Substitutions in a minibinder against a TusA family sulfurtransferase

The target is a sulfurtransferase TusA family protein from Cyanophyceae.

Target sequence: MSASDVTSDSSNVQMDLRGTPCPINFVRTKLRLEQMQPGSLLEVWLDPGEPIEQVPDSLTMEGYRIEAIEDRSGFFAVKVRC

Starting binder sequence: SLAARLKALVSKETIKDLFRHAFRRHGGDEEALREESYEIFRVVMEEAFGSPYLDEEVLRYLENILEEFLEEARNQ

All structures and effects on binding described here are computed rather than measured, and reflect how a structure prediction model judges each interface.

1. What happens when the binder's Arg25, in helix 2, is changed to Asn? The substitution is predicted to boost binding. Arg25 touches the target's Cys22 and Pro23, hydrogen-bonds to the Cys22 backbone and forms a salt bridge with the target's Glu50, whereas Asn keeps only the Pro23 contact. The binder's Arg20 and Arg24 also lose their respective contacts with the target's Glu62 and Met61, so the contacts do not explain the gain. This variant becomes the parent, the best design so far, on which the next substitution is made.

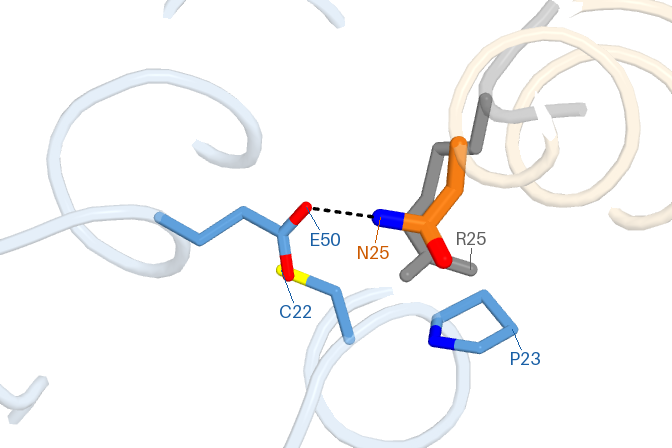
Arg25 to Asn beside the target's Cys22, Pro23 and Glu50, with the old side chain in gray, the new one in orange and target residues in blue. Throughout, dashed lines are the polar contacts of just the one model drawn; the description keeps to bonds found in a majority of the models.

2. How does the binder fare with Ala22 to Met, a turn earlier in helix 2? Predicted binding is greatly diminished. Ala22 rests against the target's Pro23, and Met reaches Val27 as well. However, the binder's His21 and Glu36 lose touch with Pro23, and its Val43 with Val27, which suggests that the longer side chain wedges its neighbors away from the target. The parent keeps Ala22.

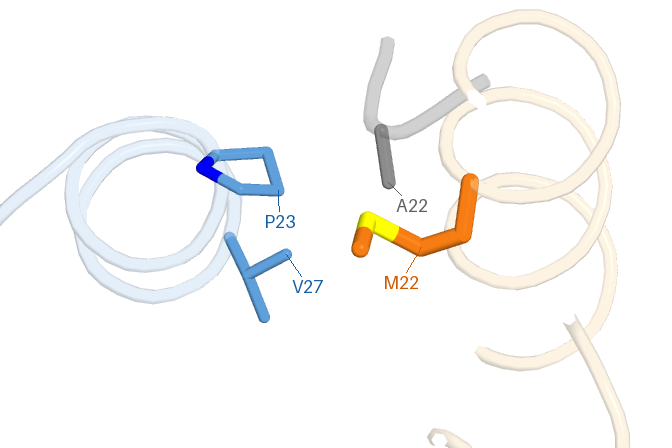
Ala22 to Met, with the target's Pro23 and Val27.

3. What does Val43 to Gln do in the binder's helix 3? It is predicted to diminish binding sharply. In the parent, Val43 lies against the target's Val27 and Arg28. The variant cannot be placed reliably on the target, so its contacts are unknown. A longer side chain with a polar amide is probably a poor replacement for a compact hydrocarbon next to Val27. Val43 stays.

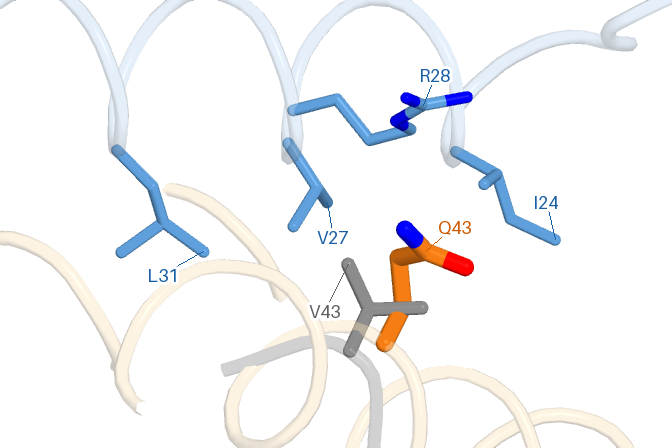
Val43 to Gln, with the target's Ile24, Val27, Arg28 and Leu31.

4. Does Thr14 to Lys, in the binder's helix 2, help or hinder? This variant is predicted to diminish binding. Thr14 touches the target's Glu34 and hydrogen-bonds to it. Lys stays in contact but loses the hydrogen bond, and forms no salt bridge despite its opposite charge. The binder's Glu36 gains a contact with the target's Ile24, but its Asp17 loses both contact and salt bridge with the target's Lys30. The lost polar interactions may account for the decline, and Thr14 is retained.

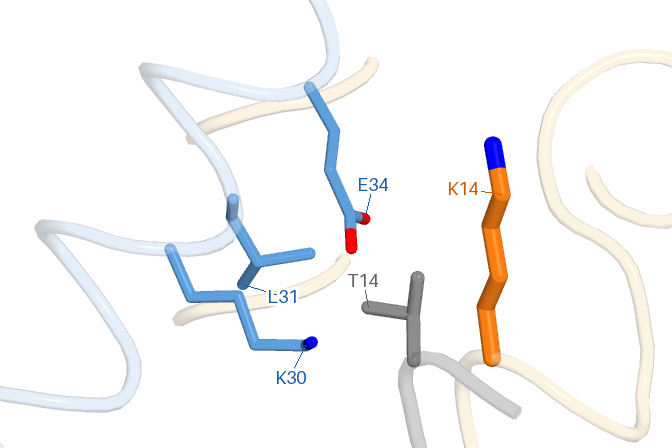
Thr14 to Lys near the target's Lys30, Leu31 and Glu34.

5. What follows from changing the binder's Ala22 to Leu? Binding is predicted to diminish greatly. Where Ala sets a single methyl group against the target's Pro23, Leu brings a branched side chain, and the model finds no convincing arrangement for the complex. Together with the Met result, this suggests that space matters more here than added hydrophobic surface. The parent is unchanged.

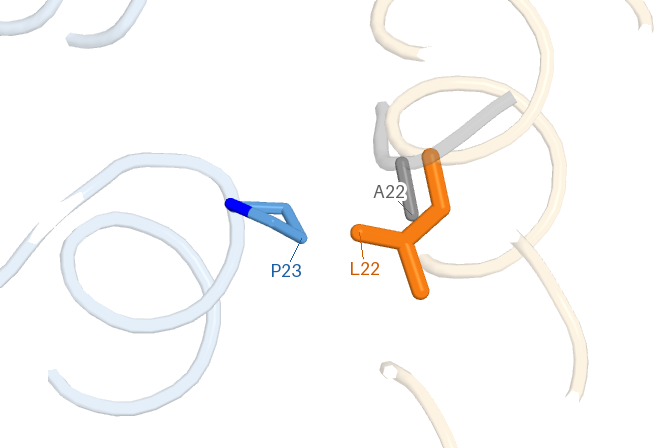
Ala22 to Leu, laid onto the parent's pose beside the target's Pro23.

6. What is the effect of reversing a charge in the binder's helix 3, with Glu46 to Lys? The reversal is predicted to diminish binding. In the parent, Glu46 forms a salt bridge with the target's Arg28. Lys makes no lasting contact with the target, and the binder's Val43 also loses Arg28, although its Arg24 gains a hydrogen bond to the target's Ser58. A positive charge near Arg28 is plausibly unfavorable. Glu46 remains.

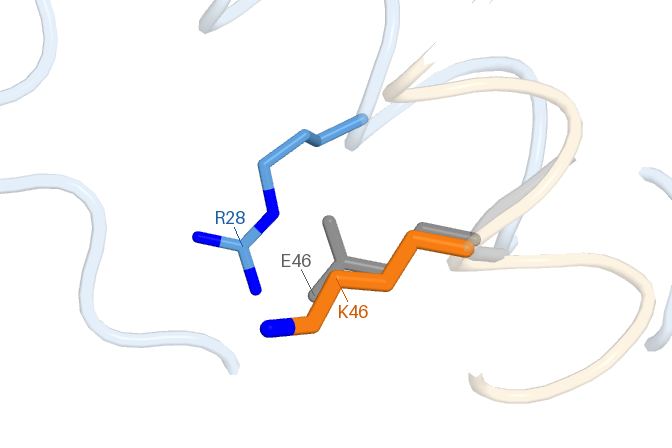
Glu46 to Lys, with the target's Arg28.

7. How does the binder respond to Ala22 to Trp? A large loss of binding is predicted. No dependable bound structure emerges, so nothing can be said about what replaces the contact between Ala22 and the target's Pro23. Met, Leu and Trp differ in shape and flexibility but are all much larger than Ala, which points to crowding as the shared problem. The parent again keeps Ala.

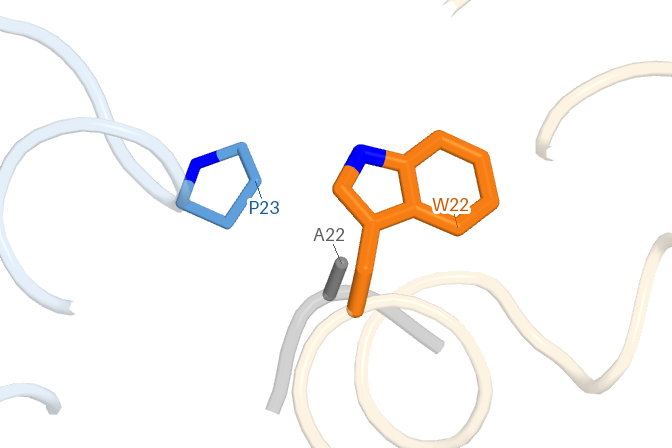
Ala22 to Trp, with the target's Pro23.

8. What if the binder's Glu46 is changed to Gln? Predicted binding stays about the same. The salt bridge with the target's Arg28 disappears, and the neutral amide finds no consistent partner on the target. That bridge therefore seems dispensable, and the penalty for Lys more likely comes from adding a positive charge than from removing a negative one. The substitution is not carried forward.

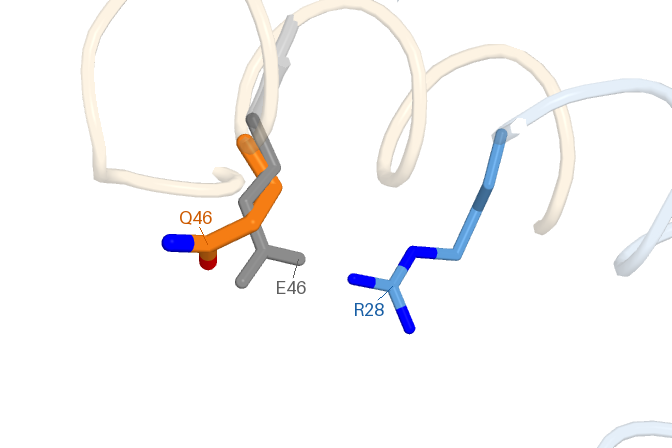
Glu46 to Gln, with the target's Arg28.

9. What comes of Thr14 to Phe in the binder? It is predicted to diminish binding severely. The ring touches the target's Lys30 and Leu31 in addition to Glu34, but it cannot supply the hydrogen bond that Thr makes to Glu34. The binder's Asp17 also stops resting against Lys30. Both Lys and Phe at position 14 remove the hydrogen bond and disturb Asp17, so a small hydroxyl-bearing side chain appears to suit this spot. Thr14 stays.

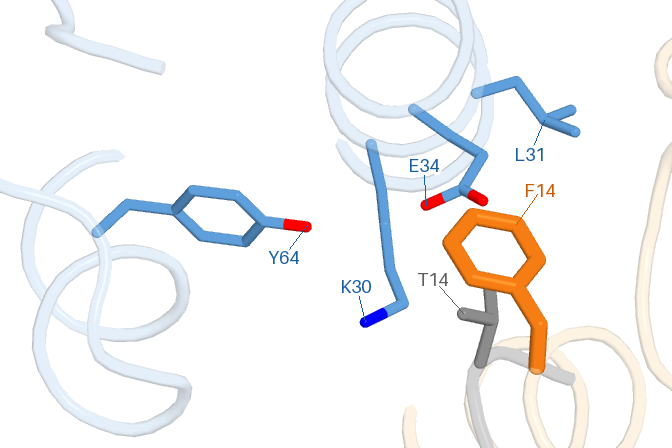
Thr14 to Phe among the target's Lys30, Leu31, Glu34 and Tyr64.

10. Does Leu18 to Ile, an exchange of isomers in the binder's helix 2, make a difference? It is predicted to diminish binding greatly. Leu18 nestles among the target's Val27, Lys30 and Leu31, while the Ile variant has no trustworthy placement. Size and hydrophobicity hardly change, so shape is the likely cause: Ile branches closer to the backbone and may fit this surface, or its own helix, less well. Leu18 is kept.

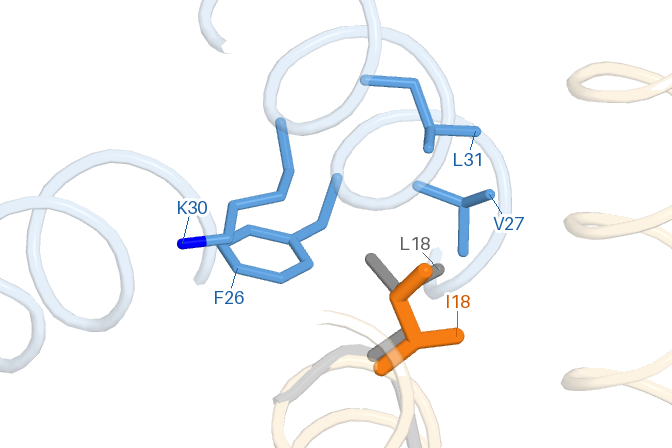
Leu18 to Ile, laid onto the parent's pose with the target's Phe26, Val27, Lys30 and Leu31.

11. What does Leu18 to Arg do at the same binder position? Predicted binding falls steeply, and again the model cannot settle on how the two proteins meet. In the parent's arrangement, Arg would bring a charge against the target's nonpolar Val27 and Leu31, close to the like charge of Lys30. Both features are probably costly, and the variant is set aside.

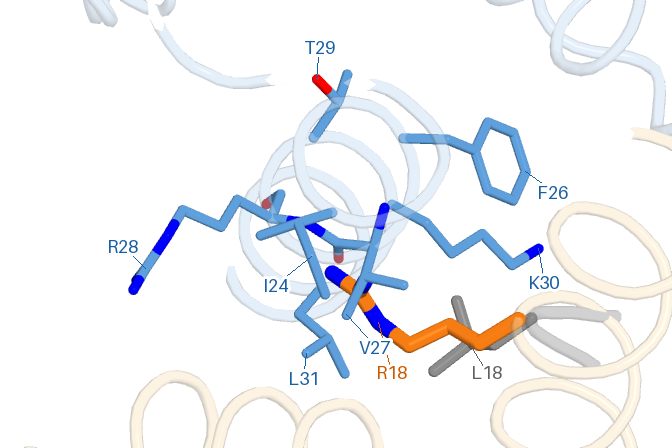
Leu18 to Arg, laid onto the parent's pose with target residues including Phe26, Val27, Lys30 and Leu31.

12. How does His21 to Val, in the binder's helix 2, affect the interface? This change is predicted to boost binding. His21 touches the target's Pro23 and Phe26 and hydrogen-bonds to its Ser58. Val keeps Phe26, gives up the other two and meets the target's Glu62, with which the binder's Arg20 regains a salt bridge. A compact nonpolar group against the Phe26 ring, along with the restored bridge, may outweigh the lost hydrogen bond. The variant, carrying Val21 and Asn25, becomes the parent.

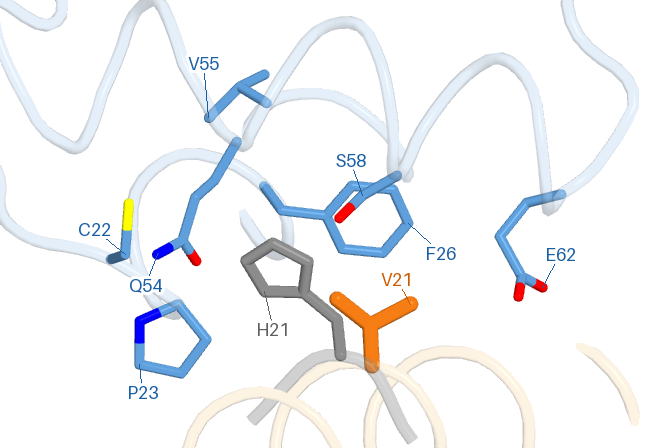
His21 to Val, with target residues including Pro23, Phe26, Ser58 and Glu62.

13. What happens with Leu18 to Phe in this parent? The substitution is predicted to diminish binding markedly. Phe retains Leu's contacts with the target's Val27, Lys30 and Leu31 and adds Phe26. Elsewhere, the binder's Val10 gains the target's Leu31, while its Asn25 loses the target's Pro23. The ring may shift how the binder sits, though the contacts alone do not explain so large a drop. With Ile and Arg also disfavored, the site seems to need the particular shape of Leu, which stays.

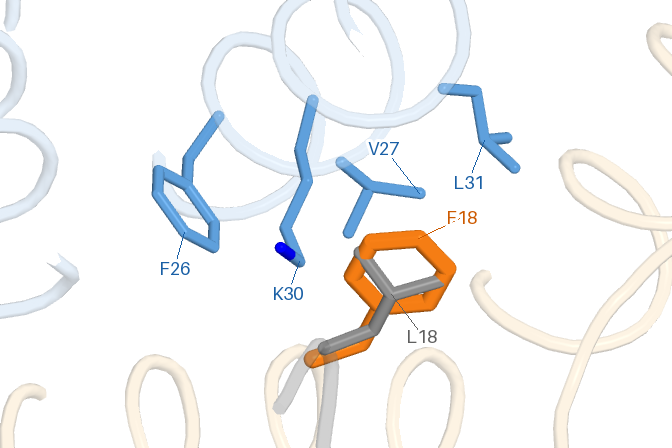
Leu18 to Phe beside the target's Phe26, Val27, Lys30 and Leu31.

14. What is the result of changing the binder's Asn25 to Tyr? A boost in binding is predicted. In the current parent, Asn25 touches the target's Cys22 and Pro23. Tyr keeps both and extends to the target's Glu50, making contact and a hydrogen bond. Its ring probably covers the nonpolar Cys22 and Pro23 surface while its hydroxyl engages the carboxylate. The starting Arg reaches the same residues, so the advantage may lie in doing so with a more rigid, uncharged group. Tyr25 joins Val21 in the new parent.

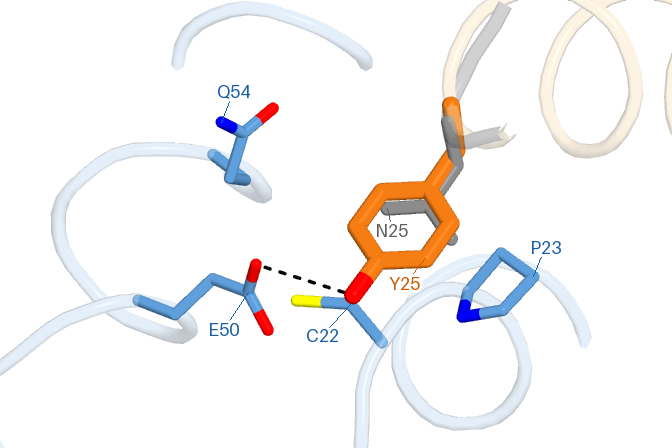
Asn25 to Tyr, with the target's Cys22, Pro23, Glu50 and Gln54.

15. How does Ile40 to Phe fare in the binder's helix 3? It is predicted to diminish binding. Both side chains lie against the target's Val27, so the contacts offer no clear explanation. The larger, flat ring gains no new partner and may simply fit less comfortably than Ile. The parent keeps Ile40.

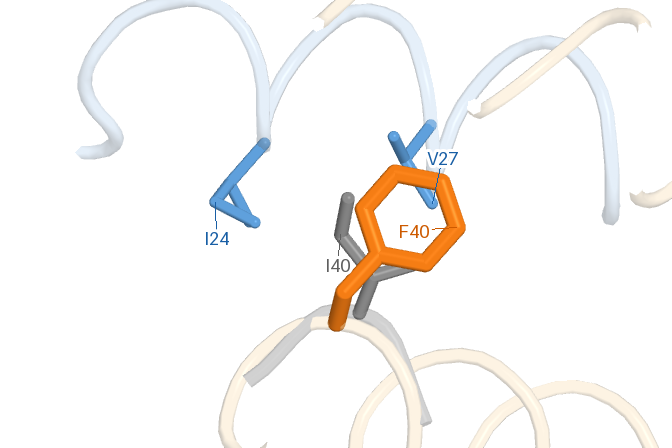
Ile40 to Phe near the target's Ile24 and Val27.

16. What does shortening an acidic side chain in the binder's helix 3, with Glu47 to Asp, do? Binding is predicted to be essentially unchanged. Glu47 forms salt bridges with the target's Arg28 and Arg32, touches its Leu31 and has a backbone hydrogen bond with its Gln35. Asp loses both bridges but still touches Leu31 and hydrogen-bonds to Gln35. As at position 46, the bridges seem to contribute little. Glu47 is retained.

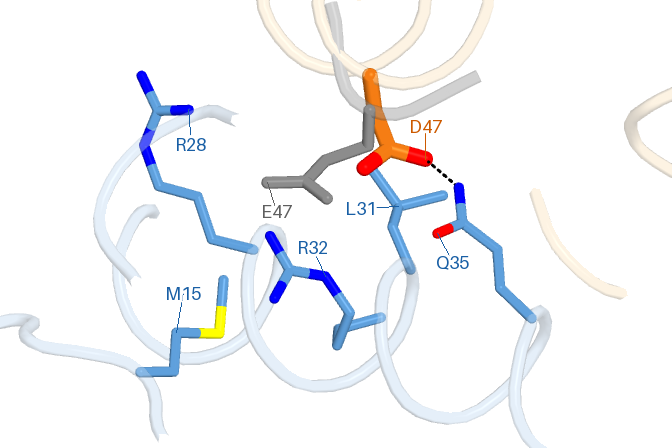
Glu47 to Asp, with the target's Met15, Arg28, Leu31, Arg32 and Gln35.

The best design overall combines His21 to Val with Arg25 to Tyr, the latter by way of Asn. Its interface is modelled with confidence, and it is predicted to bind far better than the starting design.

Final binder sequence: SLAARLKALVSKETIKDLFRVAFRYHGGDEEALREESYEIFRVVMEEAFGSPYLDEEVLRYLENILEEFLEEARNQ

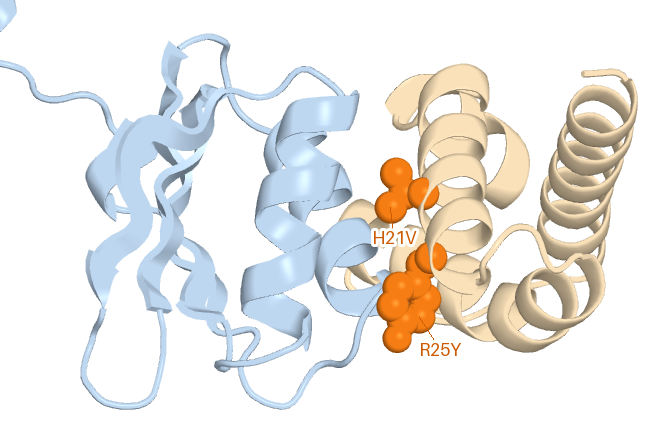
The whole final complex, with the target in pale blue, the binder in pale orange and the substituted Val21 and Tyr25 side chains as orange spheres.

The predictions favor a binder whose helices 2 and 3 fit closely over the target's nonpolar Pro23, Phe26, Val27 and Leu31. On the binder's helix 2, that means Leu at position 18, a compact nonpolar residue such as Val at 21, a very small one such as Ala at 22, and Tyr at 25 to span the target's Cys22, Pro23 and Glu50. On helix 3, they favor the aliphatic Ile40 and Val43 against the target's Val27.

Among polar contacts, the predictions favor keeping the binder's Thr14 hydrogen-bonded to the target's Glu34. The salt bridges from the binder's Asp17 and Arg20 to the target's Lys30 and Glu62 may also help, though neither is tested directly, while those from position 46 or 47 can be given up separately with little predicted effect. The changes to avoid in the binder are added bulk at 22, Ile, Phe or Arg at 18, Lys or Phe at 14, Phe at 40, a longer polar side chain at 43 and a positive charge at 46. Touching more target residues is not enough in these models, and a larger side chain seems to help only where there is room for it.